User: A helix in this target carries a tryptophan, with a histidine right beside it. What does a nanobody need to sit against that site? The protein is an HTH cro/C1-type domain-containing protein from Eubacteriales, possibly just one domain of it.

Target: MLFKALRVRMVEKEILQAEVARRAGMAESTLSSRMQGRQPFTAWQIESIADVLQIPPEEWHHYFFDRAPGNKKAG

Starting nanobody: QVQLQESGGGLVQPGGSLRLSCSASGSISNAFFIGWYRQALGKQRELVANIYSNGAIYYIDSVKGRFTISRDNAKNMVYLQMNSLKPEDTAVYFCNAYLISPSGSGDLYGYWGQGTQVTVSS

The two are predicted to dock like this:
């Protein structure tokens, strides 16, 4: 399951994914695409989602970069 | 494409020090974050330290006070000073950078070095 920590954080904050998307300024389908690994998160999306979920920058690696190595994200 | 190359690994006794260097083939001034991971034999790769675009620095608890990350944007270098080394620090250390695309789209491109072996053994 991709982005397990992020999914758990949404549950902990009691904020549905659709509401996270709305508050972060994106369509739910856009957030769903990222959560399923079909498209990578942009820097702006990470910042916006982190603001909604109150994730400080020093923790972004844990939530958005699943420890899987990669040299370049496919478009 | 940016290429990352680590150096400075080796064999050292417990309590010793090593300084890892990461040379980037291009600018790292646009890094969203840049830092070091390590992978011990039979274990998953884990974050060690990162420098974020806002200047914040993160260390995992097991290295706090012993390791210091720094960067030199003019030279496209990142460093990890490792002091008071312990056998549990034995791992391959990888430099990692996530760079923000100059296009303005906010796209992130991840780059990894090949790794440098650090062995702490008596």
């Amino acid at each position: 399951m991709l982005f397990k920590a992020l999914r758990v954080r949404m549950v902990e904050k009691e904020i549905l994914q659709a509401e996270v998307a709305r508050r972060a300024g994106m369509a739910e389908s856009t957030l769903s695409s990222r959560m399923q690994g079909r498209q990578p998160f942009t820097a702006w999306q990470i910042e916006s989602i982190a603001d909604v979920l109150q994730i400080p920058p020093e923790e972004w690696h844990h939530y958005f970069f699943d420890r899987a190595p990669g040299n370049k994200k496919a478009g | 494409q940016v290429q990352l190359q680590e150096s400075g690994g080796g064999l050292v006794q417990p309590g010793g020090s090593l300084r890892l260097s990461c040379s980037a083939s291009g600018s790292i001034s646009n890094a969203f974050f840049i830092g070091w991971y390590r992978q011990a034999l039979g274990k998953q790769r884990e974050l060690v330290a990162n420098i974020y675009s806002n200047g914040a620095i993160y260390y995992i608890d097991s290295v706090k006070g012993r390791f210091t990350i720094s960067r030199d944007n003019a030279k496209n270098m990142v460093y990890l000073q490792m002091n008071s080394l312990k056998p549990e620090d034995t791992a391959v250390y990888f430099c990692n950078a996530y760079l923000i695309s100059p296009s303005g789209s906010g796209d992130l491109y991840g780059y990894w070095g090949q790794g440098t072996q650090v062995t702490v053994s008596s």

Model: The structures and outcomes here are computed by a prediction model, and real binding may differ. Numbering is sequential along each chain, with no antibody scheme.

That pair is the target's Trp60 and His61. At the start, binder Phe32 in CDR1 lies against target Ala43, Ile46, Glu47 and Trp60. CDR2 meets target Pro57, Glu58 and His61, while CDR3 reaches Ala43, Trp44 and Phe65.

User: Is the mutant with Y52H and Y58N predicted to bind less well than the starting design?

Model: No, about as well, so neither substitution stays. In CDR2, Tyr52 touches target Pro57 and Glu58 and hydrogen-bonds to His61, whereas His52 rests on Trp60. Asn58 only grazes target Glu58, losing Tyr58's hold on it and His61. New contacts from binder Phe33 and Tyr37 to His61 may compensate.

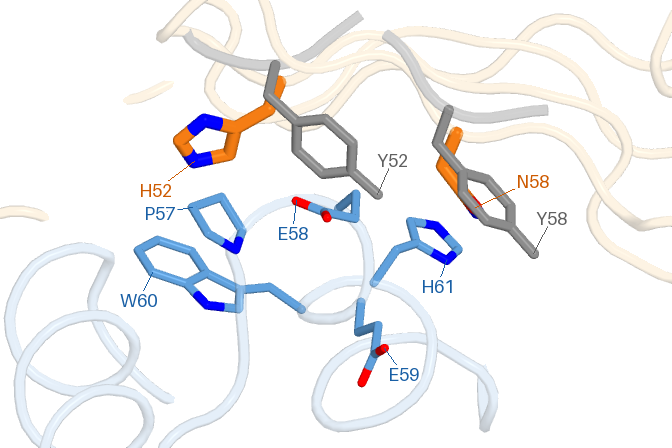
Y52H and Y58N near target Pro57 to His61, with old side chains gray, new ones orange and target residues blue. Here and below, any dashes link polar atoms that lie close in one sampled model; the text follows the consensus of the predictions, so the two can differ.

User: Suppose someone swaps in Y52V. Is that a predicted upgrade?

Model: Yes, a large one, and it becomes the current lead. Valine gives up the hydrogen bond to target His61 but nestles against Pro57 and Trp60. Binder Ala56 now reaches target Pro57 and Glu58, and binder Phe33 meets His61. A compact nonpolar side chain probably lets CDR2 settle closer.

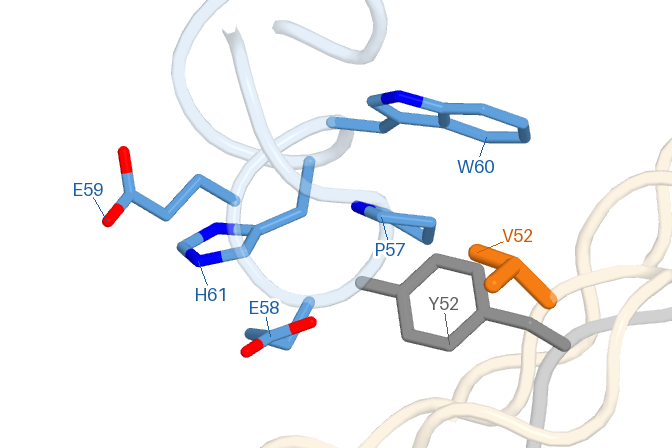
Y52V beside target Pro57 to His61.

User: Does N50T retain less predicted affinity than the current lead?

Model: No, about the same, and the lead stands. Asparagine and threonine at this CDR2 position both just brush target His61, so little changes.

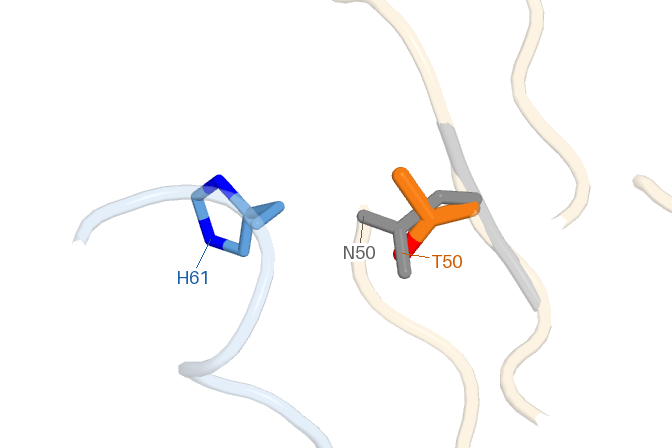
N50T near target His61.

User: Do F33W and G106N together bring stronger predicted binding?

Model: No, it weakens sharply. Trp33 keeps the phenylalanine's contacts with target His61 and Phe65. In CDR3, Asn106 keeps the backbone hydrogen bond to target Ala43 and adds contact with Trp44, but binder Ile100 and Gly104 lose Trp44. The added bulk may disturb the loop, though either substitution could be responsible.

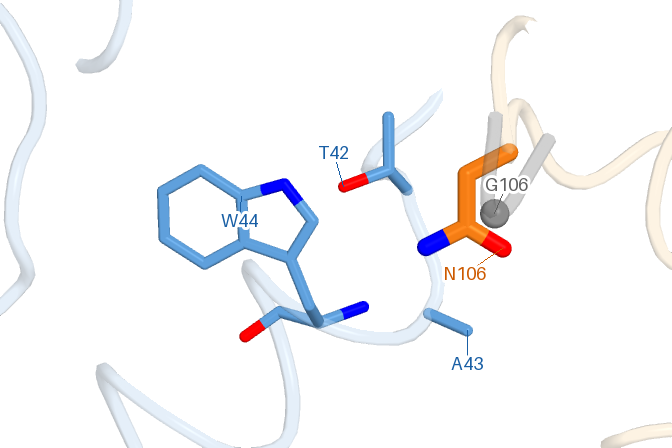
G106N beside target Thr42, Ala43 and Trp44.

User: True or false: F32W with L108H is expected to outperform the current lead.

Model: False, it falls far short, and the model cannot place it reliably. In the lead, Phe32 fits among target Ala43, Ile46, Glu47, Trp60 and Phe65, while CDR3's Leu108 touches Thr42 and Ala43. Tryptophan may be too large, or histidine too polar.

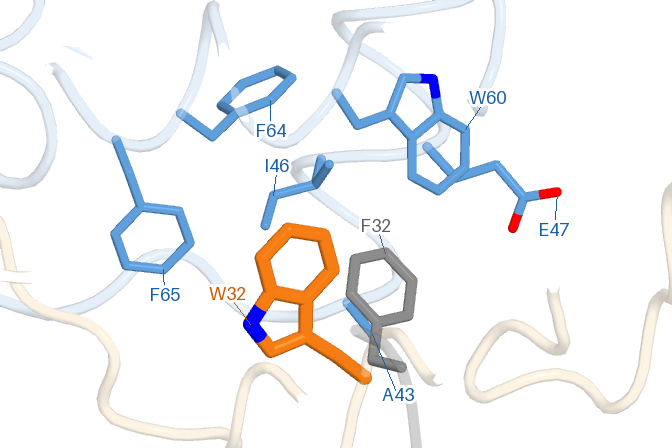
F32W among target Ala43, Ile46, Glu47, Trp60, Phe64 and Phe65.

User: Tag the prediction for F33Y: better, worse or tie.

Model: Worse, so Phe33 stays. Both rings lie against target His61 and Phe65, and the contacts do not explain why the added hydroxyl costs anything.

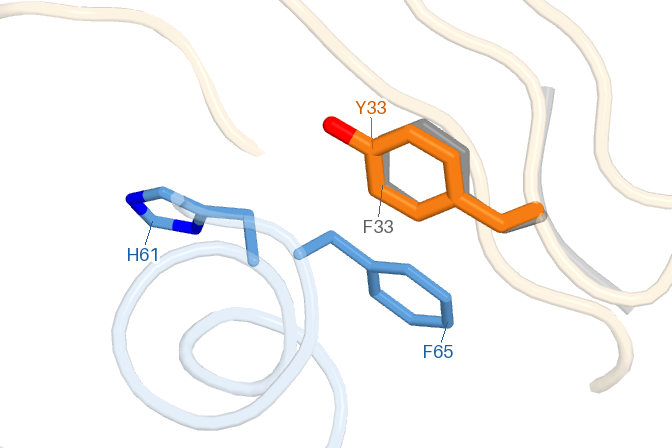
F33Y against target His61 and Phe65.

User: Is the mutant with F32H and A56H predicted to bind less well than the current lead?

Model: Yes, far less well, with no dependable placement. It puts a polar ring where Phe32 fills a largely hydrophobic pocket, and a bulky one where Ala56 sits close to target Pro57 and Glu58. Either could do the damage.

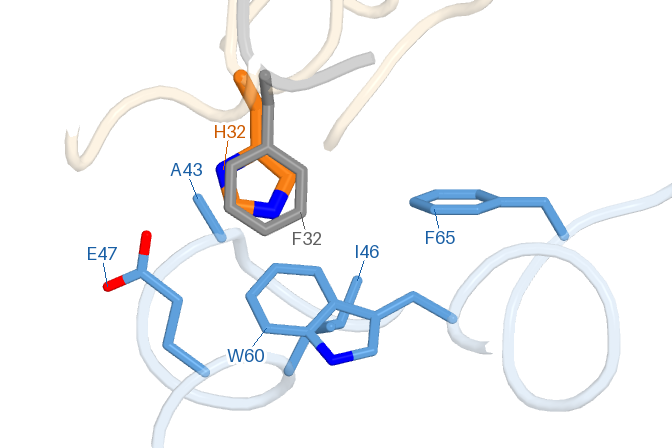
F32H among target Ala43, Ile46, Glu47, Trp60 and Phe65.

User: Suppose I57T goes in. Is that an upgrade in the model?

Model: Yes, and it becomes the current lead. This CDR2 residue only skims target Glu58 before and after, so contacts do not account for the gain. Threonine keeps isoleucine's branching while being more polar, which might suit a spot outside the main interface.

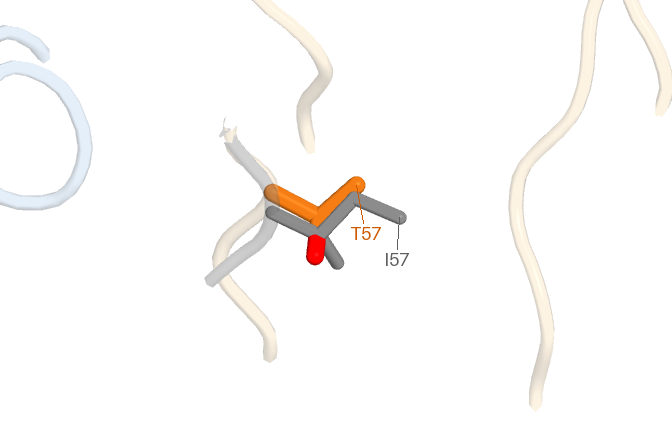
I57T, with no target residue close enough to be drawn.

User: Does F33Y combined with N50T retain less predicted affinity than the current lead?

Model: No, it holds more, and both substitutions carry forward. Tyr33 still meets target His61 and Phe65, and Thr50 still just brushes His61. Separately, before I57T, one loses and the other ties. They may depend on each other or on binder Thr57, but the contacts do not reveal how.

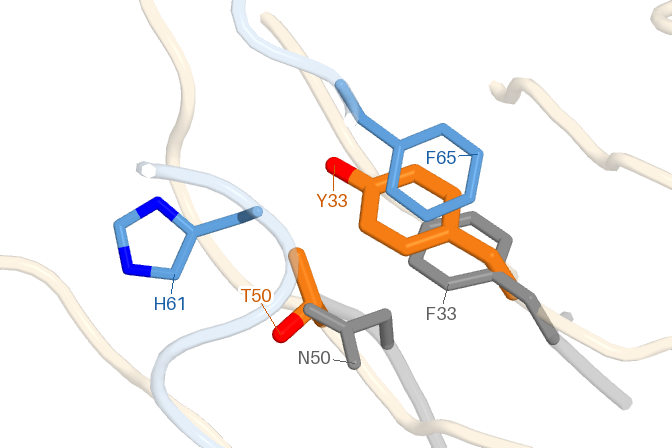
F33Y and N50T near target His61 and Phe65.

User: Does G110L bring stronger predicted binding?

Model: No, it roughly matches the lead and is left out. CDR3's Gly110 forms a backbone hydrogen bond with target Lys72, whereas leucine makes no lasting contact. Binder Tyr98 also loses Ala74, and Trp112 its hydrogen bonds to Pro69 and Asn71. These links to the target's C-terminal tail seem to add little.

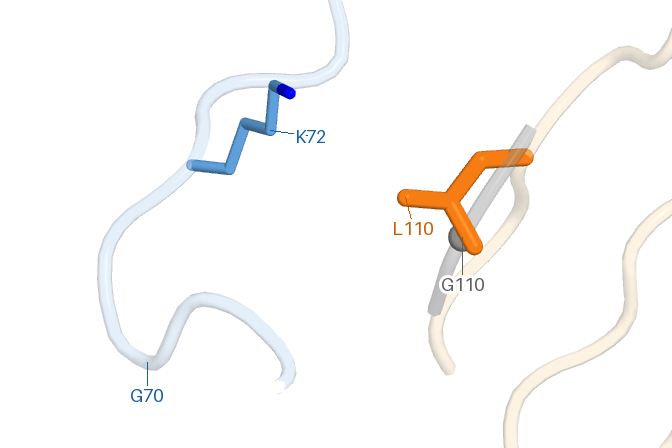
G110L near target Gly70 and Lys72.

User: True or false: F32I is expected to outperform the current lead.

Model: False, it does far worse. Isoleucine keeps target Ala43, Ile46 and Trp60 but misses Glu47 and Phe65. CDR3 gains contacts with target Pro40 and Phe41 while losing the Ile100 contact with Trp44 and the Gly106 bond to Ala43. Hydrophobicity alone seems insufficient: the pocket appears to need the broad, flat ring.

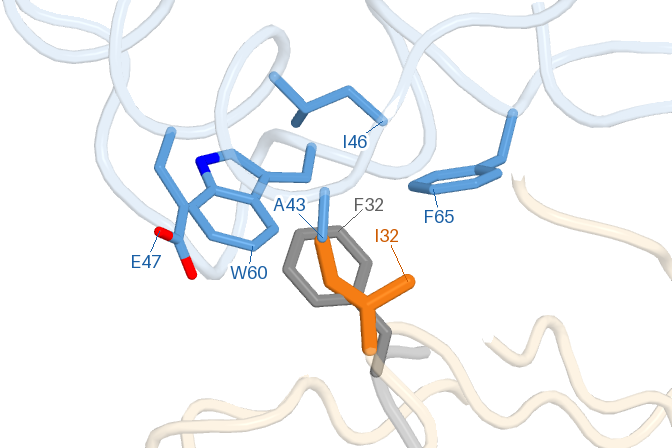
F32I among target Ala43, Ile46, Glu47, Trp60 and Phe65.

User: Tag the prediction for F32I with G106W: better, worse or tie.

Model: Worse, by a wide margin, and no trustworthy complex emerges. Phe32's ring is gone, and a large side chain replaces the glycine that bonds to target Ala43. Since F32I is already costly, tryptophan's share is unclear.

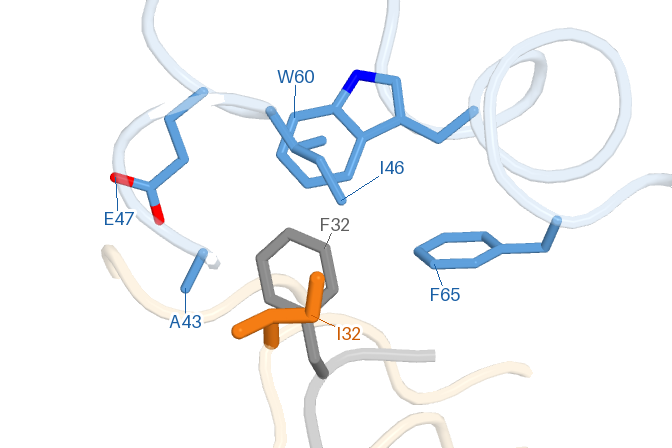
F32I, from the mutant with G106W, among target Ala43, Ile46, Glu47, Trp60 and Phe65.

User: Is V52K predicted to bind less well than the current lead?

Model: Yes, far less well, and its position on the target is uncertain. Valine rests on target Pro57 and Trp60, nonpolar surfaces that probably accommodate a long, charged lysine poorly.

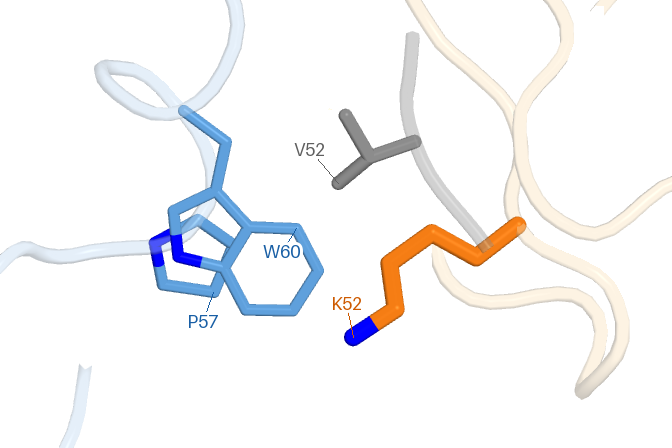
V52K beside target Pro57 and Trp60.

User: Suppose someone swaps in A56Y. Is that a predicted upgrade?

Model: No, a steep downgrade. Tyrosine keeps alanine's contact with target Pro57 but loses Glu58, and binder Val52 comes off Pro57. CDR3 also shifts from target Ala43 and Trp44 toward Pro40 and Phe41. The ring likely pries a close fit apart.

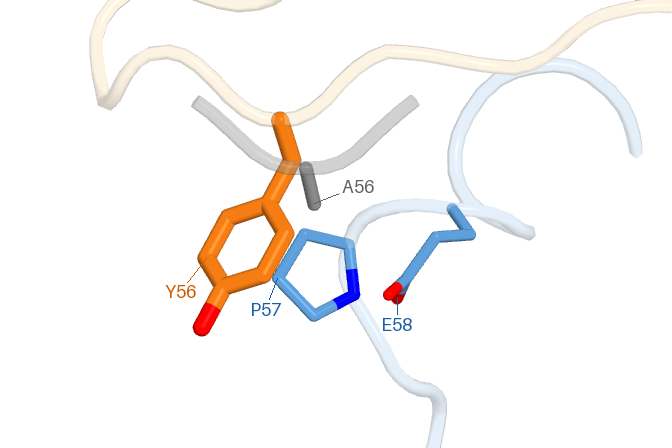
A56Y beside target Pro57 and Glu58.

User: Does Y33V retain less predicted affinity than the current lead?

Model: Yes, much less. Valine keeps target His61 and Phe65 and adds Trp60, while binder Tyr37 and Thr50 close in on His61. But Val52 loses target Trp60, and Asn54 and Ala56 lose Pro57. The aromatic ring may act as a spacer that keeps CDR2 seated.

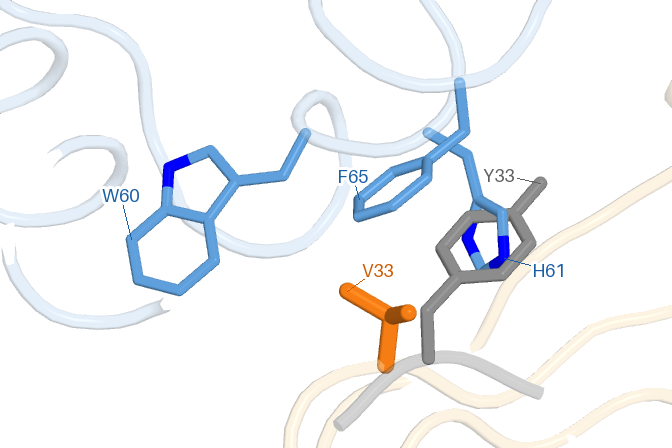
Y33V near target Trp60, His61 and Phe65.

User: Does S105R bring stronger predicted binding?

Model: No, about the same, so serine stays. Either residue at this CDR3 position only skirts target Thr42 and Trp44, presumably leaving arginine room. Binder Tyr98 and Trp112 lose tail contacts with Ala74 and Asn71 at no evident cost.

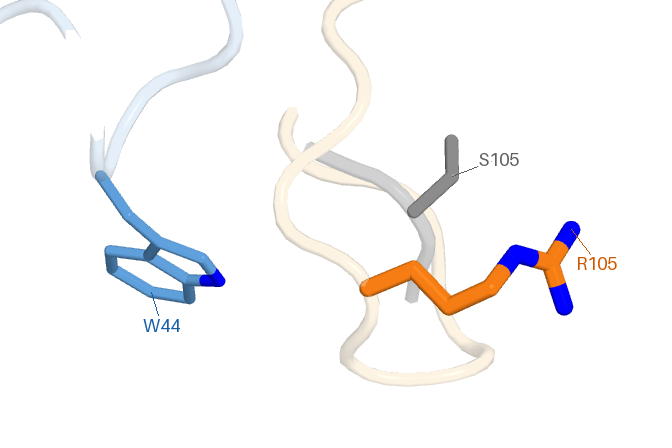
S105R near target Trp44.

User: True or false: N54G with A56S is expected to outperform the current lead.

Model: False, it underperforms. Glycine drops Asn54's contact with target Pro57, and serine keeps Pro57 but loses alanine's contact with Glu58. Binder Ile100 also leaves target Trp44, and Trp112 loosens from the tail. CDR2 probably covers the helix less well, though the substitutions cannot be judged separately.

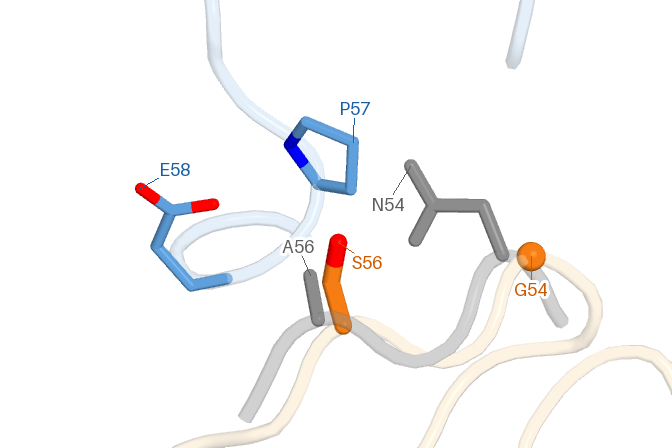
N54G and A56S beside target Pro57 and Glu58.

User: Tag the prediction for T50I: better, worse or tie.

Model: Worse, by a lot. Threonine brushes target His61, while isoleucine grazes Glu58 instead. Binder Asn54 and Ala56 lose target Pro57, and Ala56 also loses Glu58. Even with so little direct contact, a larger nonpolar residue here appears to unseat CDR2.

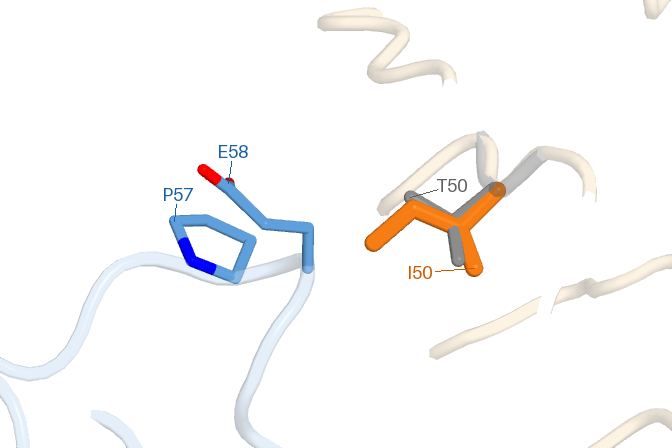
T50I near target Pro57 and Glu58, with the old binder laid onto the new pose.

User: Which design comes out best, and what does this target want?

Model: The best carries F33Y, N50T, Y52V and I57T. It has a confidently modelled interface and is predicted to bind far better than the start.

Final nanobody: QVQLQESGGGLVQPGGSLRLSCSASGSISNAFYIGWYRQALGKQRELVATIVSNGATYYIDSVKGRFTISRDNAKNMVYLQMNSLKPEDTAVYFCNAYLISPSGSGDLYGYWGQGTQVTVSS

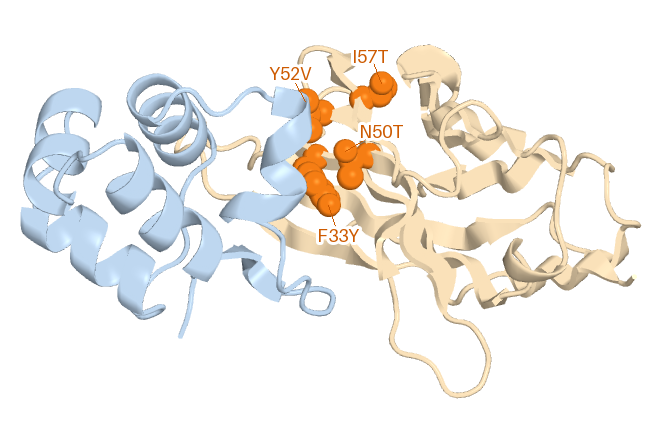
The whole final complex, target pale blue and binder pale orange, with side chains that differ from the start as orange spheres.

The predictions favor phenylalanine at binder position 32, filling the pocket of target Ala43, Ile46, Glu47, Trp60 and Phe65. Position 33 wants an aromatic ring against His61 and Phe65, with tyrosine favored only alongside Thr50 and Thr57. In CDR2, they favor compact Val52 against target Pro57 and Trp60, with Asn54 and small Ala56 covering Pro57.

The favored designs also keep binder Ile100 on target Trp44 and Gly106 bonded to Ala43. Tail contacts, which include a salt bridge from binder Asp107 to target Lys73, look less decisive, since several can go without a predicted penalty.

The predictions argue against losing the ring at 32 or 33, putting lysine at 52, or adding bulk at 50 or 56.